User: The target is the SH3 domain of human peripheral-type benzodiazepine receptor-associated protein 1.

Target sequence: LPVRIFVALFDYDPVSMSPNPDAGEEELPFREGQILKVFGDKDADGFYQGEGGGRTGYIPCNMVAEVAV

Starting antibody Fv: VH: EVQLVQSGAEVKKPGASVKVSCKASGYSFTDDLIHWVRQAPGQGLEWIGGILPIFGATKYRQKFQGRVTMTADTSTSTVYMELSSLRSEDTAVYYCARAIRDEGGTLPWGGFDVWGQGTLVTVSS VL: DVQVTQSPSSLSASVGDRVTITCRSSQSVSELLGKNLLSWYLHKPGKAPQLLIYEVSNRASGVPDRFSGSGSGTDFTLTISSLQPEDFATYYCMQNFLPPATFGQGTKVEIK

Modelled complex:
């Protein structure tokens, strides 16, 4: 999958903020301004798969923006 | 049809707080940013902040930090903006607005395509 | 903060005139996010603002084709190719690619 570079627009704590059950196990937490690596395109539910801070997980598309190279 | 309907006009004294509601209909409320913009008499448009309802994530313009709180109630498709410690210069029409989805859905900061009708807040001693 | 400055601050024009309004940002922002989130609004007293142009050059739904936007970097332009009676209003540009979102000071278009 192609690697894309994104920046976090908000702090995100899935445990406290996500409406999804078990978000702490699947979704990636991040801080505003953090650089994230995203793999491929977003899925049908609006999530990317990506990596930040040595962790991988799902990233909600509306919390991040792609950085132009 | 997409609509944002705001609560009615308010008259407040200095030092009080005001809470303006913005009820959304006709779209998936939780996924798009709702912004708040005001216009004081004789002035231009001024962005106050925005909220992403699904996560309760907010950003505020620095000058309002500490005085503004934005919240969302997903069960009623309503966002709220509360402004405290009101001063006469807070007299303005307050608008909520939805940011347009870009075609790829990757940026929550698009242009504001749907606006509420505006809520006049008058702060007078 | 990114400031945006419009010019002119006001103009007088007749129905049928070509009108050009410019917006200049204090920083180029397209390089960071890959898109220029610059938009244009029409605003009349007593009404909510109306989106005309988003992402520099895209017309919003229902906006007549006499309105067009262009620009890149720090310089952006709204053009009304043939001014109509309903176009007398105040126009604002807005940047929203580097928080906080900021509006220009406005350009009032008045009937001559």
């Amino acid at each position: 999958l192609p690697v894309r570079i994104f920046v976090a627009l908000f702090d995100y704590d899935p445990v406290s903020m996500s409406p999804n059950p078990d978000a702490g196990e699947e979704e990636l937490p991040f801080r505003e301004g953090q650089i994230l690596k995203v793999f491929g395109d977003k899925d049908a539910d609006g999530f990317y798969q990506g990596e930040g801070g040595g962790r991988t997980g799902y990233i909600p598309c509306n919390m991040v923006a792609e950085v132009a190279v | 049809e997409v609509q944002l309907v705001q609560s009615g006009a308010e008259v407040k004294k200095p030092g009080a707080s005001v809470k303006v509601s913005c009820k959304a209909s006709g779209y998936s409320f939780t996924d798009d940013l709702i912004h708040w913009v005001r216009q004081a008499p004789g002035q231009g448009l001024e962005w106050i902040g925005g909220i992403l309802p699904i996560f309760g994530a907010t950003k505020y313009r620095q000058k309002f930090q500490g005085r503004v709180t934005m919240t969302a109630d997903t069960s009623t498709s309503t966002v709220y903006m509360e402004l405290s410690s009101l001063r006469s210069e807070d007299t303005a029409v307050y608008y909520c607005a939805r940011a347009i989805r870009d075609e790829g859905g990757t940026l929550p900061w698009g242009g504001f395509d749907v606006w509420g009708q505006g809520t006049l807040v008058t702060v007078s001693s | 903060d990114v400031q945006v400055t419009q010019s002119p601050s006001s103009l007088s024009a007749s129905v049928g005139d070509r009108v050009t309004i410019t917006c200049r940002s204090s920083q180029s922002v397209s390089e960071l996010l890959g898109k220029n989130l610059l938009s244009w609004y029409l605003h009349k007293p007593g009404k909510a603002p109306q989106l005309l142009i988003y992402e520099v050059s895209n017309r919003a739904s229902g906006v007549p084709d006499r309105f067009s936007g262009s620009g890149s970097g720090t310089d952006f332009t709204l053009t009304i190719s043939s001014l109509q009676p309903e176009d007398f209003a105040t126009y604002y540009c807005m940047q929203n690619f580097l928080p906080p979102a900021t509006f220009g000071q406005g350009t009032k278009v008045e009937i001559k």

Model: Every structure and effect on binding here is a computational prediction, not a measurement.

User: Numbering sequentially along each chain, with target residues unprefixed, the first step is H:L52M + H:T106W + L:L32V + L:L33K. Is binding lost?

Model: Yes, predicted binding declines. The replacements put a flexible methionine in CDR-H2, a bulky tryptophan in CDR-H3, and a smaller valine and a charged lysine in CDR-L1. Neither design is placed reliably on the target, so contacts cannot explain the decline. The starting design remains the current lead.

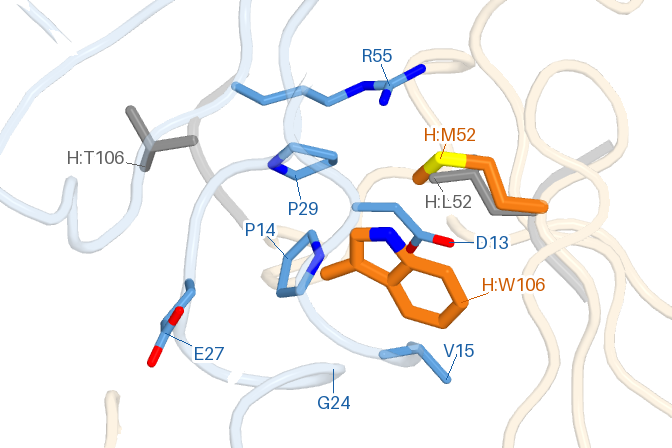
H:T106W and H:L52M near target D13, P14, V15 and E27, with the old binder laid onto the new pose (old side chains gray, new orange, target residues blue). Throughout, dashed lines are the polar contacts of just the one model drawn; some don't hold up in repeat predictions, and the text doesn't count them.

User: Would H:S28T + H:F29I bind better or worse than the current lead?

Model: Neither; predicted binding is about the same. These CDR-H1 replacements add a methyl group and exchange an aromatic ring for a branched chain. The binding mode stays uncertain, and they are not kept.

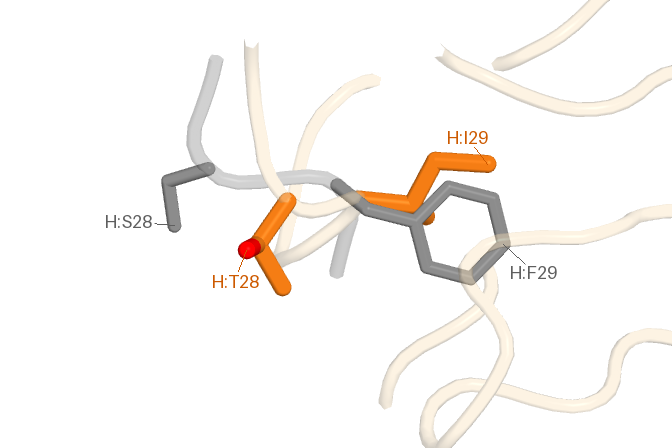
H:S28T and H:F29I, with the old binder laid onto the new pose and no target residue close enough to draw.

User: Does H:L33V lose or gain affinity?

Model: Neither gain nor loss is predicted. Shortening this hydrophobic CDR-H1 side chain still leaves the antibody without a dependable placement, so H:L33 stays.

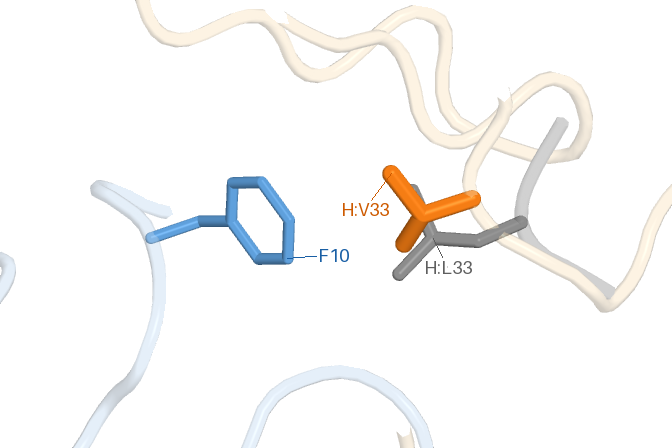
H:L33V beside target F10.

User: Is binding lost with L:K35Y + L:F97E?

Model: No, predicted binding improves, and the antibody now settles into a credible pose. In CDR-L1, L:Y35 hydrogen-bonds to the backbone of target E66 and rests against A68, a pairing that suits tyrosine's hydroxyl and flat ring. In CDR-L3, L:E97 makes no consistent target contact. The tyrosine is the visible candidate, but the two arrive together, so neither gets sole credit. Both enter the current lead.

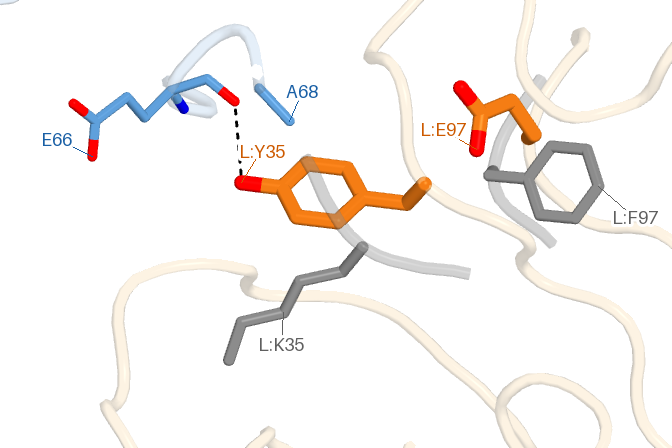
L:K35Y and L:F97E with target E66 and A68.

User: Would H:F55Y + H:P108G bind better or worse?

Model: About the same, by prediction. H:F55 in CDR-H2 lies against a largely hydrophobic patch of target Y12, M17, P19, P60 and M63. Tyrosine keeps the ring and those contacts, and also reaches S18. In CDR-H3, glycine gives up the proline's faint contact with A65, while H:T106, H:L107 and H:W109 settle against A65, N62 and F10, respectively. L:Y35 loses its contact with A68. The gains and losses may cancel, and the pair is not kept.

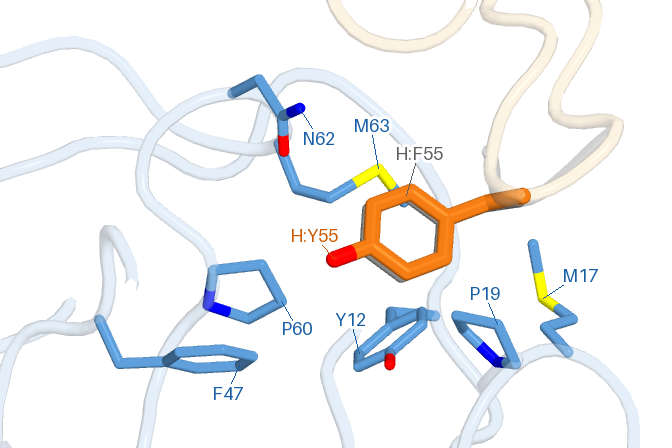
H:F55Y among target Y12, M17, P19, P60 and M63.

User: Does H:F55V + H:T106I lose or gain affinity?

Model: It loses a great deal of predicted affinity, and the pose becomes unreliable. Valine is probably too small to cover the patch under the H:F55 ring. H:T106 only grazes target R4, Y48 and V64 through E66, but isoleucine removes its hydroxyl and adds bulk, so either replacement could be responsible. The current lead stands.

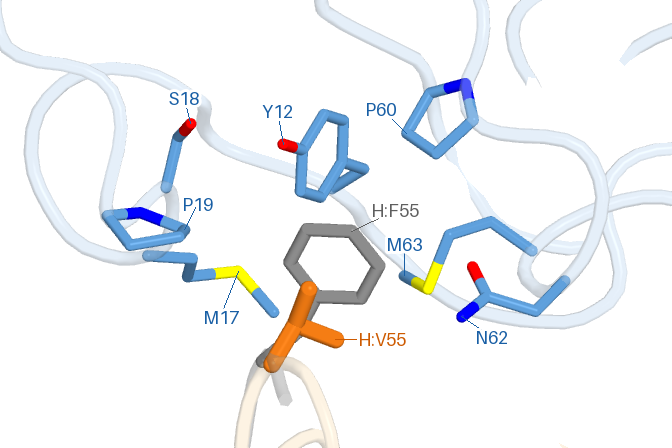
H:F55V with target Y12, M17, P19, P60 and M63.

User: Is binding lost with H:A57V + H:R101S?

Model: Yes, predicted binding declines sharply, with no trustworthy pose left. The small H:A57 in CDR-H2 sits against target F10 and M63, where a branched valine may not fit. H:R101 in CDR-H3 only brushes N62, though serine could alter how that loop is held. Their effects cannot be separated, and both are dropped.

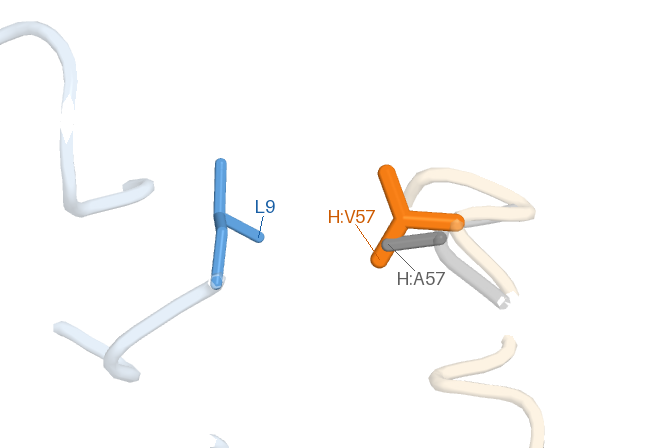
H:A57V near target L9, with the old binder laid onto the new pose.

User: Would H:F55Y + H:R101E + H:P108G + L:Y35K bind better or worse?

Model: Neither; it is expected to bind about as well, although the pose shifts. H:Y55 again covers the hydrophobic patch, and H:G108 again lets go of target A65. H:E101 lightly meets K42, whereas arginine brushed N62, so a positive charge here seems dispensable in this combination.

Restoring L:K35 removes the tyrosine's contacts with E66 and A68. Possibly in compensation, H:L107 meets N62, while L:L32 rests on V67 and takes over a backbone hydrogen bond to A68 from L:L33. The current lead is unchanged.

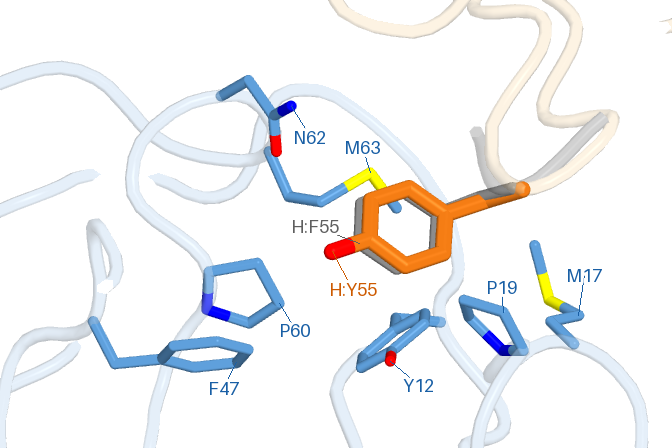
H:F55Y with target Y12, M17, P19, F47, P60 and M63.

User: Does H:L52V + L:Y35I lose or gain affinity?

Model: It loses predicted affinity, and its placement becomes uncertain. H:L52 nestles against target F10, N62 and M63, which a shorter valine may struggle to reach. L:I35 lacks the hydroxyl that tyrosine offers the E66 backbone. Since the previous step tolerates losing that tyrosine, suspicion leans toward H:L52V, without proof. Neither is kept.

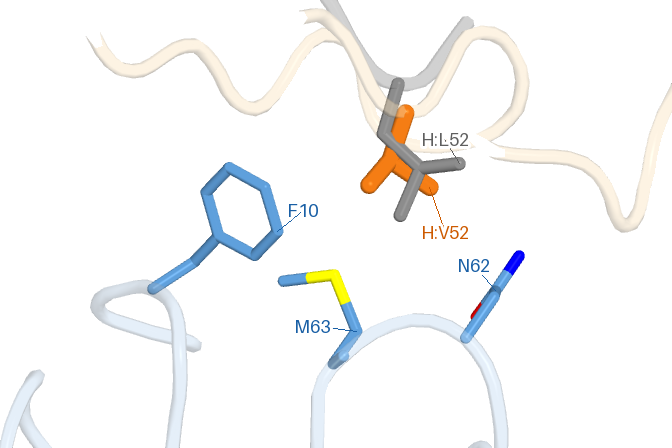
H:L52V beside target F10, N62 and M63.

User: Is binding lost with H:D31Q + H:L52T + H:A57I + H:P108N?

Model: Yes, a large decline is predicted, and no clear pose emerges. H:D31 and H:P108 have only glancing contacts, with target N62 and A65 respectively, whereas H:L52 and H:A57 both press on F10 and M63. Making the leucine smaller and polar while enlarging the alanine plausibly spoils that shared fit, though no single replacement can be blamed. All are discarded.

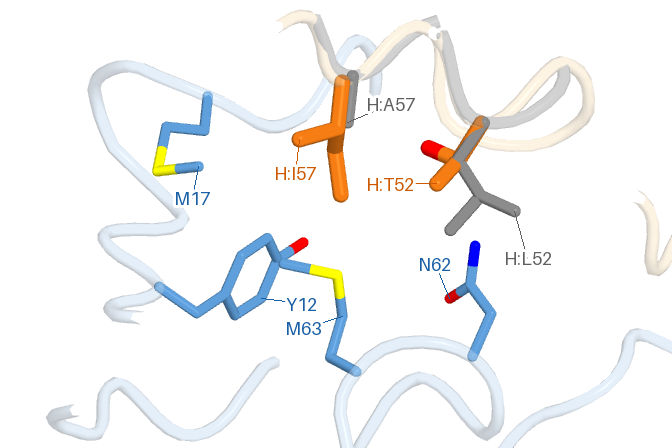
H:A57I and H:L52T near target Y12, M17, N62 and M63, with the old binder laid onto the new pose.

User: Would L:Y35K + L:N96D bind better or worse?

Model: Neither; modelled binding is about level. Lysine again gives up the contacts with target E66 and A68, and L:L32 again moves in against V67 and bonds to the A68 backbone. This suggests that CDR-L1 has another way to hold this stretch. Neither L:N96 nor L:D96, in CDR-L3, engages the target consistently. Elsewhere, H:L33 and H:K59 no longer lean on F10, nor H:A57 on M63. The current lead stays.

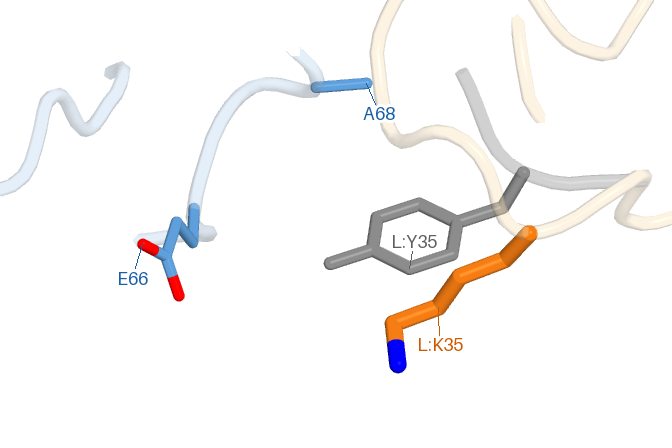
L:Y35K with target E66 and A68.

User: Does H:L52Y + H:F55L + H:A57M + H:T106I lose or gain affinity?

Model: It loses heavily in predicted affinity, and the binding mode is unresolved. The CDR-H2 residues that cover target F10, M63 and the adjoining patch are reshaped together: H:L52 and H:A57 grow, and H:F55 loses its ring. They remain largely hydrophobic, which hints that shape matters too. However, H:T106I also appears in an earlier large loss and may contribute. Nothing carries forward.

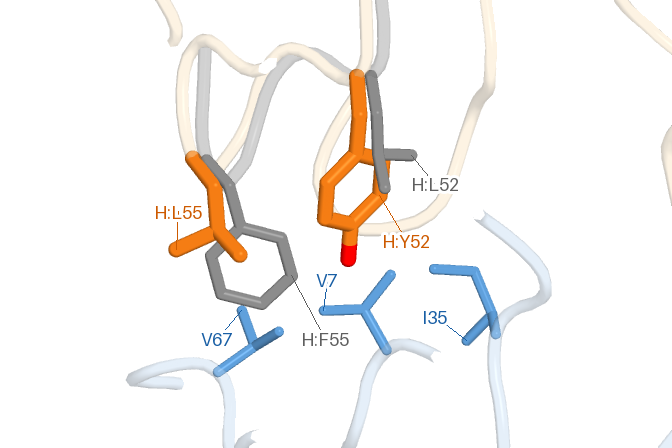
H:F55L and H:L52Y near target V7, I35 and V67, with the old binder laid onto the new pose.

User: Is binding lost with H:L52I + H:T106F?

Model: Yes, predicted binding falls steeply, and the pose is no longer dependable. Isoleucine matches leucine in size but branches nearer the backbone, which could disturb the fit against target F10, N62 and M63. Equally, phenylalanine may be too large where H:T106 skims V64 through E66. The pair is dropped.

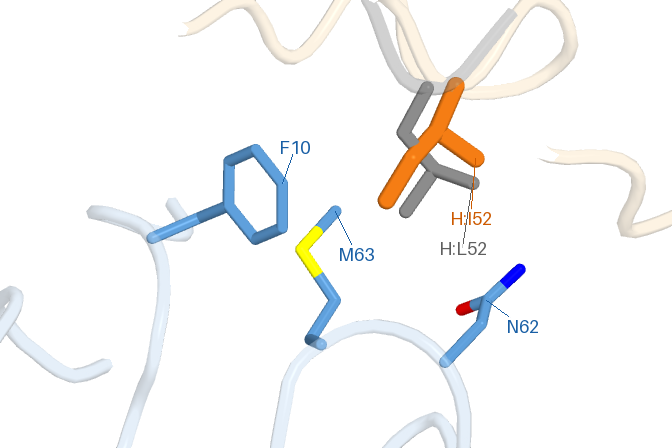
H:L52I beside target F10, N62 and M63.

User: Would H:P53T + L:L32I + L:P99V + L:P100S bind better or worse?

Model: Much better than the current lead, by prediction. None of the old residues holds a consistent target contact. Now L:V99 in CDR-L3 lies against target L9 and F10, its neighbor L:L98 also reaches L9, and L:I32 grazes V67. H:T53 and L:S100 make no lasting contact, while H:K59 loses its hydrogen bond to the L9 backbone and its contact with F10.

Removing adjacent prolines may free CDR-L3 to cover this hydrophobic surface, although no replacement is tested alone. All four join the current lead.

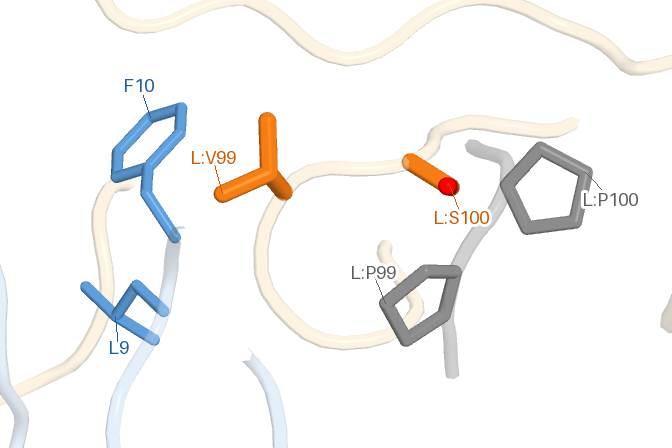
L:P99V and L:P100S near target L9 and F10, with the old binder laid onto the new pose.

User: Does L:E31N lose or gain affinity?

Model: It gains predicted affinity and is kept. This lone replacement removes a negative charge from CDR-L1, but neither residue steadily touches the target, and H:R101 loses a hydrogen bond to the backbone of target C61. The contacts therefore do not explain the gain. Less repulsion from this acidic target is one possibility.

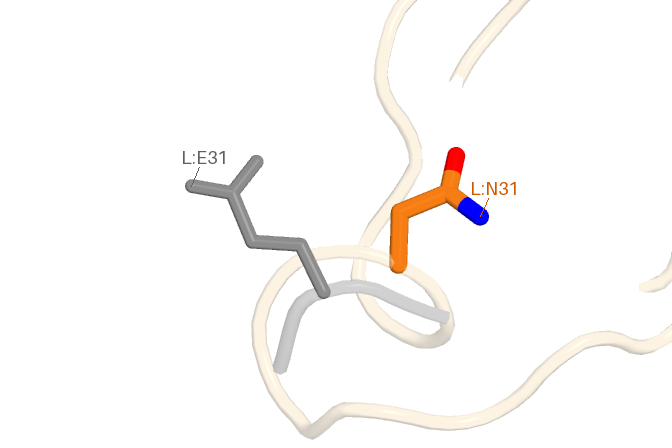
L:E31N, with no target residue close enough to draw.

User: Which design is best overall?

Model: The one carrying H:P53T + L:E31N + L:L32I + L:K35Y + L:F97E + L:P99V + L:P100S. It is predicted to bind far better than the start, with moderate confidence in its interface.

Final sequence: VH: EVQLVQSGAEVKKPGASVKVSCKASGYSFTDDLIHWVRQAPGQGLEWIGGILTIFGATKYRQKFQGRVTMTADTSTSTVYMELSSLRSEDTAVYYCARAIRDEGGTLPWGGFDVWGQGTLVTVSS VL: DVQVTQSPSSLSASVGDRVTITCRSSQSVSNILGYNLLSWYLHKPGKAPQLLIYEVSNRASGVPDRFSGSGSGTDFTLTISSLQPEDFATYYCMQNELVSATFGQGTKVEIK

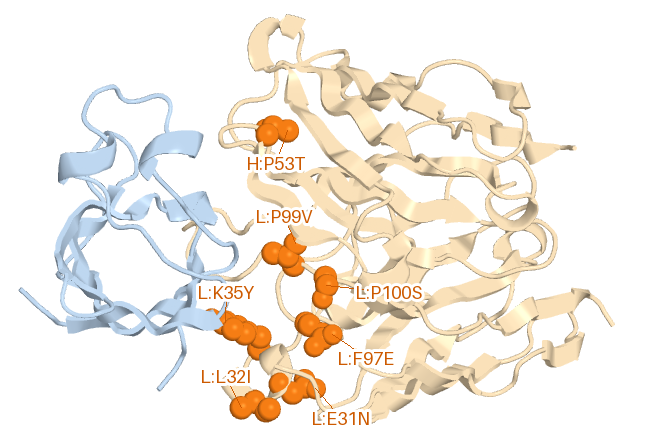
The whole final complex, with the target pale blue, the binder pale orange and side chains that differ from the start as orange spheres.

User: What does this target want from a binder?

Model: The predictions favor a closely fitted hydrophobic center. That means an aromatic ring at H:55, phenylalanine or tyrosine, over target Y12, P19, P60 and M63, with leucine at H:52 and a small alanine at H:57 against F10 and M63. Aliphatic side chains at L:33, L:98 and L:99 extend the cover across V7, L9, F10 and V67.

Polar contacts surround this center. H:K59 forms a salt bridge with target E32, H:D31 and H:W109 hydrogen-bond to N62, H:R101 to the V64 backbone, and the H:G104 backbone to K42. The E66 backbone bonds to both the H:T106 backbone and L:Y35, though lysine at L:35 is tolerated in the combinations tried. Neutral asparagine is favored over glutamate at L:31.

The predictions argue against removing the ring at H:55, replacing H:L52, enlarging H:A57 or putting a larger hydrophobic residue at H:106. Each of these warnings comes from combined replacements, so the individual costs remain uncertain.